# Side-chain requirements for a minibinder against L-rhamnose mutarotase

The site considered here, on an L-rhamnose mutarotase from Bacteroidota, mixes aromatic rings and methionines with charged and polar groups. A binder must therefore cover greasy surface without depriving the polar atoms of hydrogen-bond partners. All structures and binding outcomes below come from prediction, and none has been measured.

Target sequence: MNYRAFRMKLKPGCIVEYKKRHDAIWAELENQFKAQGIYKYVILIDEETHTLFAYQETEPTTAIYPQDMGLMQKWWDYMADLMEVHPNNKPIVVPLKEMYCMKQIF

Starting binder, of 67 residues: SLAEELVDQGFTPYQVLEYFIEEAMRRGGQEGDNEVLDRVADIAKQRFPDFTDKDFARFQRDYLSVI

Structure prediction before any mutation:
């Protein structure tokens, strides 16, 4: 099992709308994530700082699946009014470093 | 090819791959975009012994799975 975590920044006043848009996330996006081996994807917010924390659990992949990159660009364009973004509207991402991981005992 | 030229200029395989992903995104995912990326990955594997298919697939997924 592989995982990654990263943080993003939400603009002030945008918490409710961010959640609303993600509650109605496009089924095609979720299907693409699942096809790429993302089987857990959680986004949490620290409301005081407007910092989003994303966590993904992923399968190792041995193949490159076709990507609908236009679909992803449409989502970034749709969300760009709520977030701090790069010039192409991709959200600015800061990777988080693992500081502790409790071993599973089975 | 442009991928080979970028490698010759000293760009990393991730910088080259990122460039072609961004180009494909500007084109709206046109026919053949994934085949172009497959060729870029092949060039990267040939020129960088430590770069693997798994590295390519993980980078592409990680780049595109931000919401």
């Amino acid at each position: 099992m592989n995982y990654r975590a990263f943080r993003m920044k939400l603009k002030p006043g945008c918490i409710v709308e961010y959640k609303k848009r993600h509650d109605a996330i496009w089924a095609e996006l979720e299907n693409q994530f699942k096809a790429q081996g993302i089987y857990k994807y959680v986004i949490l917010i620290d409301e005081e700082t407007h910092t989003l924390f994303a966590y993904q659990e992923t399968e190792p992949t041995t193949a490159i699946y076709p990507q609908d990159m236009g679909l992803m660009q449409k989502w970034w364009d749709y969300m760009a009014d709520l977030m701090e973004v790069h010039p192409n509207n991709k959200p600015i991402v800061v990777p988080l470093k693992e500081m502790y991981c409790m071993k599973q005992i089975f | 090819s442009l991928a080979e030229e970028l490698v010759d200029q000293g760009f990393t395989p991730y910088q080259v791959l990122e460039y072609f992903i961004e180009e494909a995104m500007r084109r709206g995912g046109q026919e053949g975009d994934n085949e172009v990326l497959d060729r870029v990955a092949d060039i990267a594997k040939q020129r960088f012994p430590d770069f693997t298919d798994k590295d390519f697939a993980r980078f592409q997924r990680d780049y595109l799975s931000v919401i």

Each candidate introduces substitutions into the template, meaning the best binder so far, and is compared with it.

## 1. V66P + I67Q

At the binder's C-terminus, Val66 contacts target Phe6, Lys90, Pro91 and Val93, while Ile67 sits among target His22, Phe33, Tyr41, Ile43 and Trp75. With both replaced, the binder is predicted to bind more loosely. Gln67 keeps those neighbours, but Pro66 loses Lys90, and backbone hydrogen bonds to target Arg4, Tyr41 and Gln56 disappear. An amide in an aromatic pocket or proline's constrained backbone could be responsible.

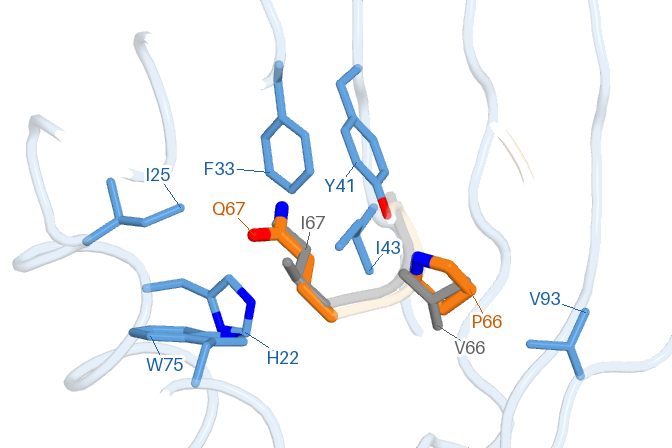
V66P and I67Q near target Phe33, Tyr41, Trp75 and Val93, with old side chains gray, new ones orange and target residues blue. These views use one predicted model apiece and draw its polar contacts as dashes; the description keeps to bonds found in a majority of the models.

## 2. L37E + D38P + A57F

In helix 3, Leu37 touches target Met69 and Asp38 has no stable partner; in helix 4, Ala57 touches target Ala63. The variant is expected to bind worse. Phe57 adds target Tyr65, but binder positions 24 and 37 both lose Met69. Proline may also disturb helix 3.

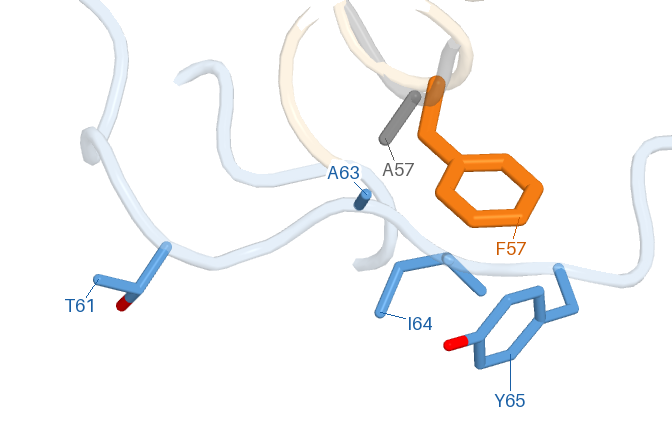
A57F beside target Ala63, Ile64 and Tyr65.

## 3. M25I + L37K

Met25, in helix 2, lies across target Met69, Met72, Gln73 and Trp76, and Leu37 shares Met69. Against the target, this candidate performs worse than the template in the prediction. Lys37 retains Met69, but Ile25 touches only target Asn88, suggesting that a shorter, branched side chain cannot span the original patch.

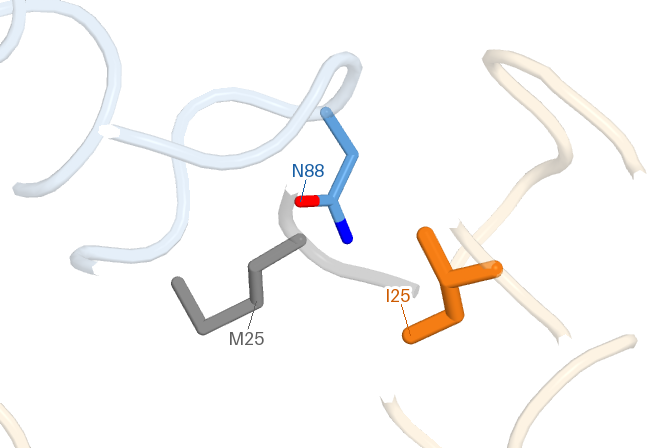
M25I and target Asn88, with the old binder superimposed on the new pose.

## 4. A57I + R61K + D62L

In helix 4, Ala57 contacts target Ala63, Arg61 hydrogen-bonds to the backbone of target Gln36 and Glu59, and Asp62 forms a salt bridge with target Arg4. Looser binding is predicted. The binder shifts, Ile57 grazes target Ile64, Lys61 moves to target Gln67, and Leu62 cannot form the salt bridge. These polar interactions may help set the binder's orientation.

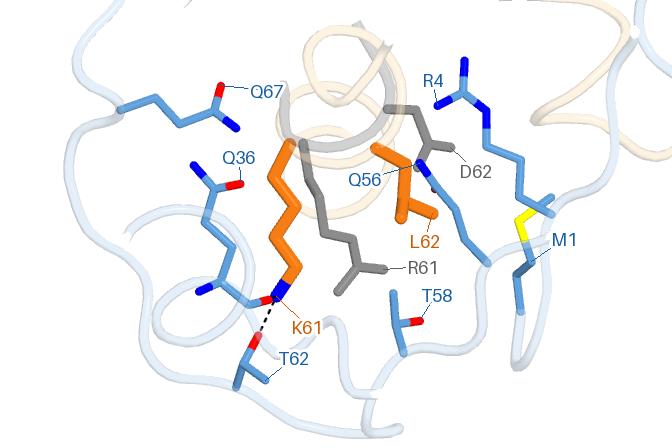
R61K and D62L near target Arg4, Gln36, Thr58 and Gln67.

## 5. Q60V

Gln60, in helix 4, rests against target Gln67. The variant is computed to bind better and becomes the template. Val60 contacts target Ile64 instead, and the gain plausibly comes from pairing two nonpolar side chains.

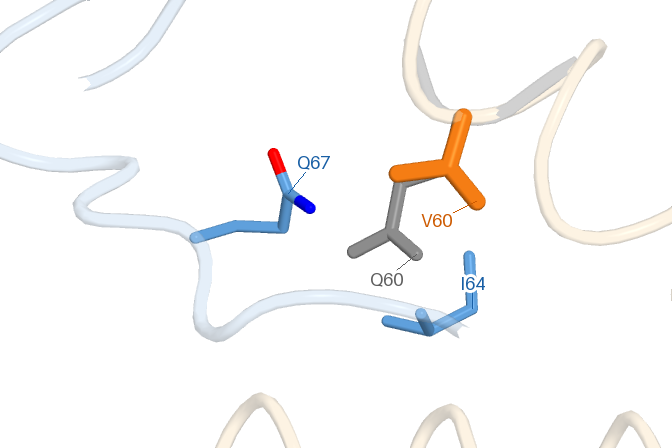
Q60V with target Ile64 and Gln67.

## 6. F11M + K54Q + V60Q

Phe11, in a loop, and Lys54, in helix 4, have no persistent target contacts, while Val60 touches target Ile64. Predicted performance falls below the template's. Met11 makes no lasting contact, Gln54 brushes target Pro60 and Thr61, and binder positions 56 and 60 both lose Ile64. This is consistent with the reversal of Q60V.

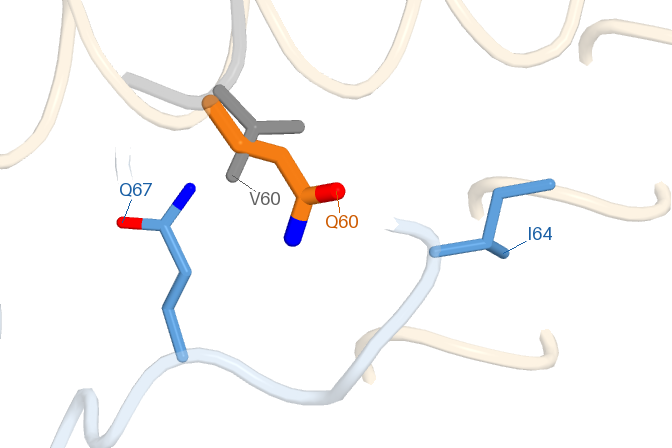
V60Q with target Ile64 and Gln67.

## 7. L64M

Leu64, in helix 4, lies against target Met69 and Met72. The substituted binder is modelled as binding more loosely. Met64 keeps both partners, but Val60 loses target Ile64 and Ile67 loses its backbone hydrogen bond to target Trp75. The cost may thus arise elsewhere in the interface.

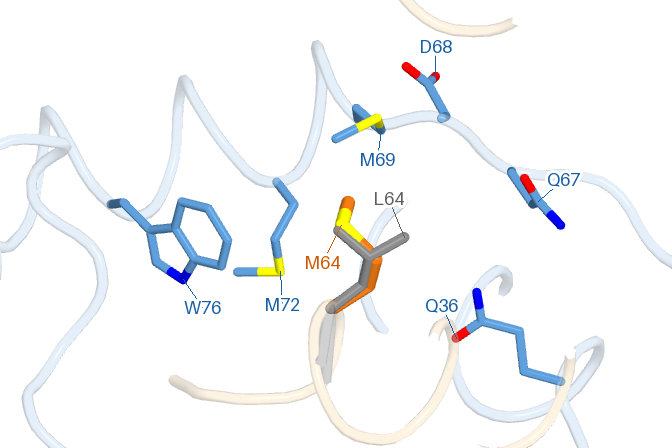
L64M near target Met69, Met72 and Trp76.

## 8. M25Q + N34E + V66I

Met25 covers target Met72, Gln73 and Trp76, Asn34 in helix 3 grazes Met69, and Val66 contacts Phe6, Pro91 and Val93. The variant is predicted to bind worse. Glu34 and Ile66 preserve their contacts, whereas Gln25 turns to target His86 and Lys90. Leaving the largely nonpolar patch is the likeliest cause, although it is not isolated.

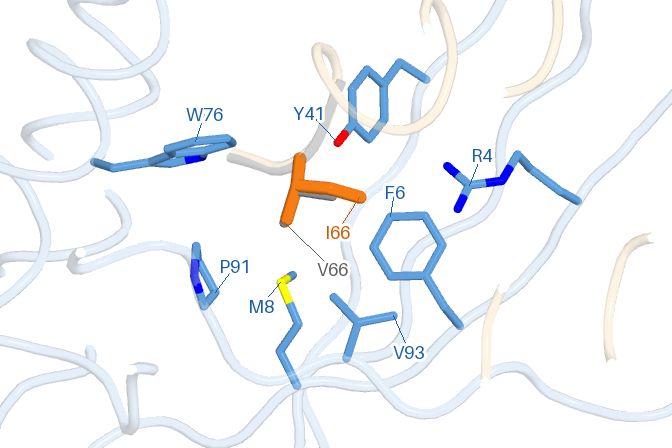
V66I among target Phe6, Pro91 and Val93.

## 9. D38Y + K54Q

Neither Asp38 nor Lys54 engages the target steadily. In the prediction, this candidate outperforms the template and replaces it. Tyr38 reaches target Ile64, and Gln54 lightly touches target Pro60, Thr61 and Thr62, although the terminal hydrogen bond to target Trp75 lapses. The ring may help by covering nonpolar surface, but the two contributions cannot be separated.

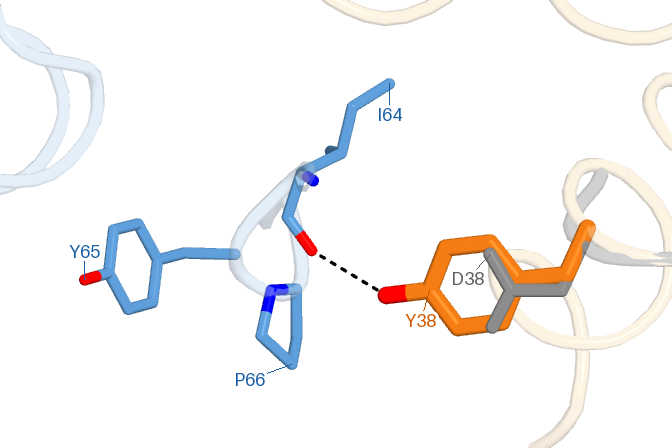
D38Y beside target Ile64, Tyr65 and Pro66.

## 10. N34H + A57T + D62V

Asn34 now contacts target Pro66 and hydrogen-bonds to the backbone of target Gln67; Ala57 touches Thr61, and Asp62 pairs with Arg4. The binder is predicted to bind far more loosely. His34 disengages, Thr57 meets target Ile64, and Val62 touches target Ile38 but forfeits the salt bridge. The pose shifts, and Met25 leaves target Met69 and Met72. As in candidate 4, displacement accompanies removal of Asp62, suggesting an anchoring role.

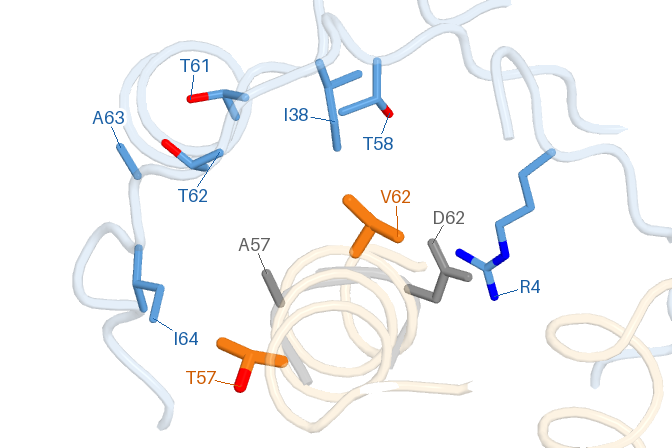
D62V and A57T near target Arg4, Ile38 and Ile64.

## 11. E22Q + V60I + L64I

Glu22, in helix 2, grazes target Asn88; Val60 now touches target Gln67, and Leu64 contacts Gln67, Met69 and Met72. Worse binding is expected. Gln22 changes little and Ile60 only skims Gln67, while the binder's Ile64 loses both methionines. Branching close to the backbone probably limits its reach.

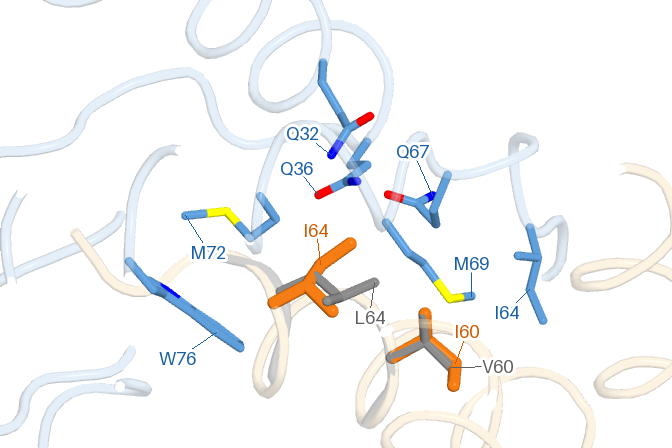
L64I and V60I near target Gln67, Met69 and Met72.

## 12. E31P + L64M

Glu31 lies in a loop without a regular target partner, and Leu64 contacts target Gln67, Met69 and Met72. Computed performance is worse than the template's. Pro31 stays unengaged, Met64 exchanges Gln67 for target Pro66, and Asn34 loses its hydrogen bond to target Gln67. Proline may alter the loop leading into helix 3.

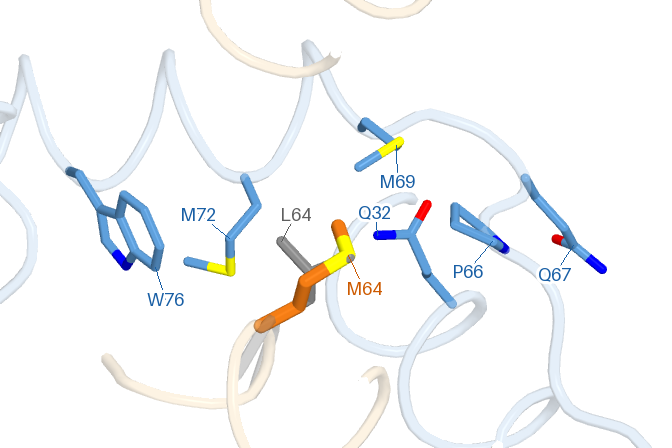
L64M near target Pro66, Gln67, Met69 and Met72.

## 13. E22K + R61H

Glu22 skims target Asn88, while Arg61 hydrogen-bonds to target Gln36, Thr58 and Glu59. The binder is predicted to bind about as tightly as the template, which is retained. Lys22 remains peripheral, and His61 merely rests on Gln36. Hydrogen bonds gained from Ser65 to target Arg4 and from Ile67 to target Trp75 may compensate, so the arginine appears replaceable.

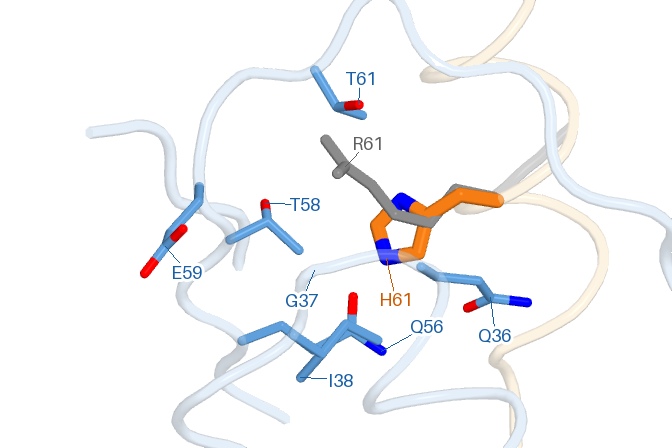
R61H near target Gln36, Thr58 and Glu59.

## 14. M25I + V66A

Met25 spans target Met69, Met72, Gln73 and Trp76, and Val66 meets Phe6, Pro91 and Val93. The variant is expected to bind far worse. Ile25 loses Met72 and Trp76, Ala66 loses Phe6 and Val93, and backbone hydrogen bonds to target Arg4, Tyr41 and Gln56 vanish. Both replacements probably leave hydrophobic surface underfilled.

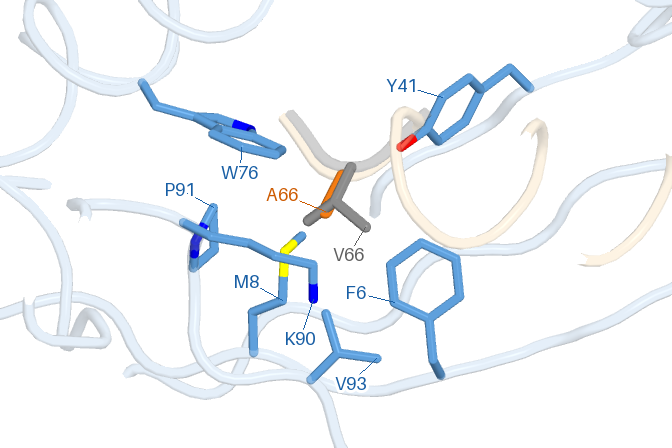
V66A among target Phe6, Pro91 and Val93.

## 15. E22S + A24R + S65K

In helix 2, Glu22 brushes target Asn88 and Ala24 touches Met69; in the terminal loop, Ser65 contacts Phe33 and hydrogen-bonds to Tyr41 and Gln56. The candidate is predicted to perform on par with the template, which stays. Ser22 disengages and Arg24 keeps Met69. Lys65 preserves its backbone hydrogen bonds and reaches target Gln36 and Gln67, while Tyr63 loses target Trp76. Position 65 may tolerate change because it acts largely through its backbone.

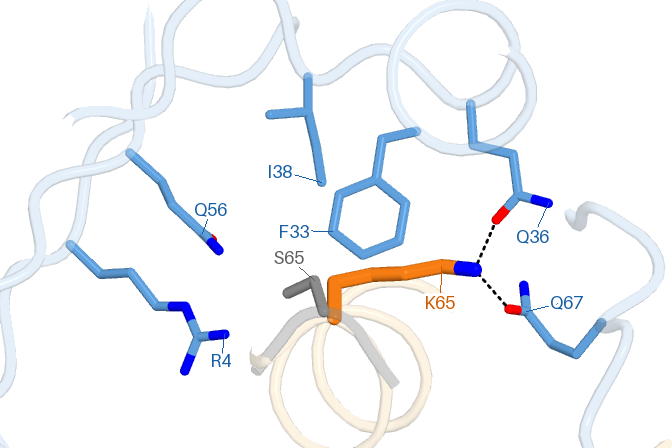
S65K near target Phe33, Gln36, Gln56 and Gln67.

## 16. R58E + I67R

Arg58, in helix 4, has no steady target partner, whereas Ile67 occupies the aromatic pocket. Looser binding is computed. Glu58 only grazes the target, and Arg67 gains target Ile25 but loses Ile43 and backbone hydrogen bonds to Tyr18 and Tyr41. A long, charged side chain probably suits this pocket poorly.

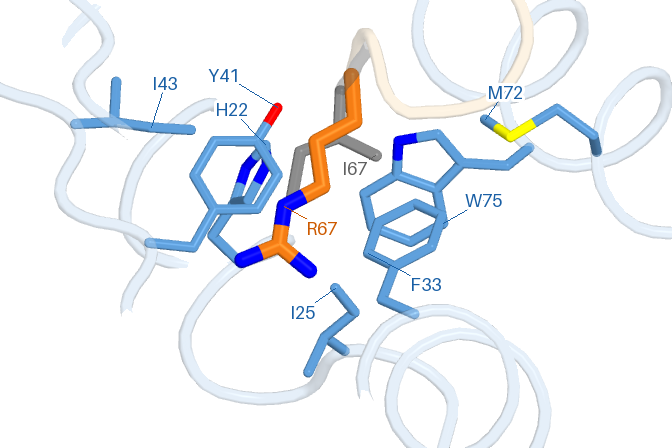
I67R among target His22, Phe33, Tyr41, Ile43 and Trp75.

## 17. V36E + D53E + L64M

Val36, in helix 3, has no stable target contact; Asp53, in helix 4, skims target Thr62, and Leu64 contacts Gln67, Met69 and Met72. The variant is predicted to bind better and becomes the template. Glu36 stays unengaged, Glu53 also brushes target Ala63 and Ile64, and Met64 keeps leucine's partners. Ile67 regains its hydrogen bond to target Trp75 but loses that to Tyr18. The contacts do not clearly explain the gain, and since L64M fared worse in candidates 7 and 12, methionine alone cannot be credited.

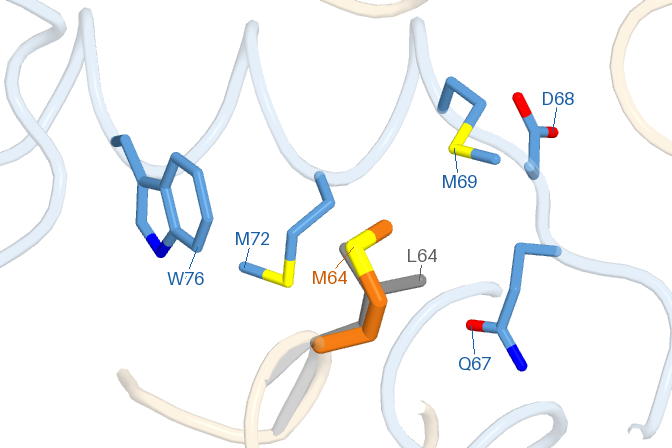
L64M near target Gln67, Met69 and Met72.

## The resulting design and the demands of the site

Candidate 17 is the best overall, carrying V36E + D38Y + D53E + K54Q + Q60V + L64M. Its interface is modelled with confidence, and it is predicted to bind far better than the starting binder.

Final sequence: SLAEELVDQGFTPYQVLEYFIEEAMRRGGQEGDNEELYRVADIAKQRFPDFTEQDFARFVRDYMSVI

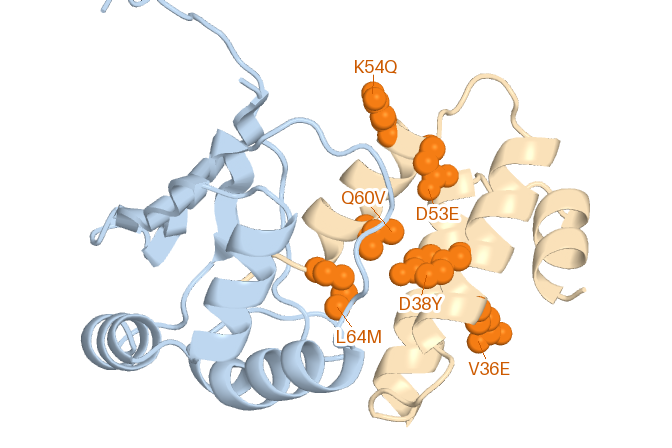
The final complex, with the target pale blue, the binder pale orange and side chains that differ from the start shown as orange spheres.

The predictions favor a hydrophobic binder C-terminus, with Val66 against target Phe6, Pro91 and Val93, and Ile67 among target Phe33, Tyr41, Ile43 and Trp75. They also favor Met25 across target Met69, Met72 and Trp76, with leucine or, depending on context, methionine at binder position 64. Binder Val60 and Tyr38 offer nonpolar cover for target Ile64, and Asp62 supplies the counter-charge to target Arg4. Binder positions 22, 24, 61 and 65 appear more permissive.

The predictions disfavor polar or charged residues at binder position 67, alanine or proline at 66, isoleucine or glutamine at 25, isoleucine at 64, nonpolar residues at 62, and proline in or just before helix 3. These cautions remain inferences, because each rests on candidates carrying several substitutions.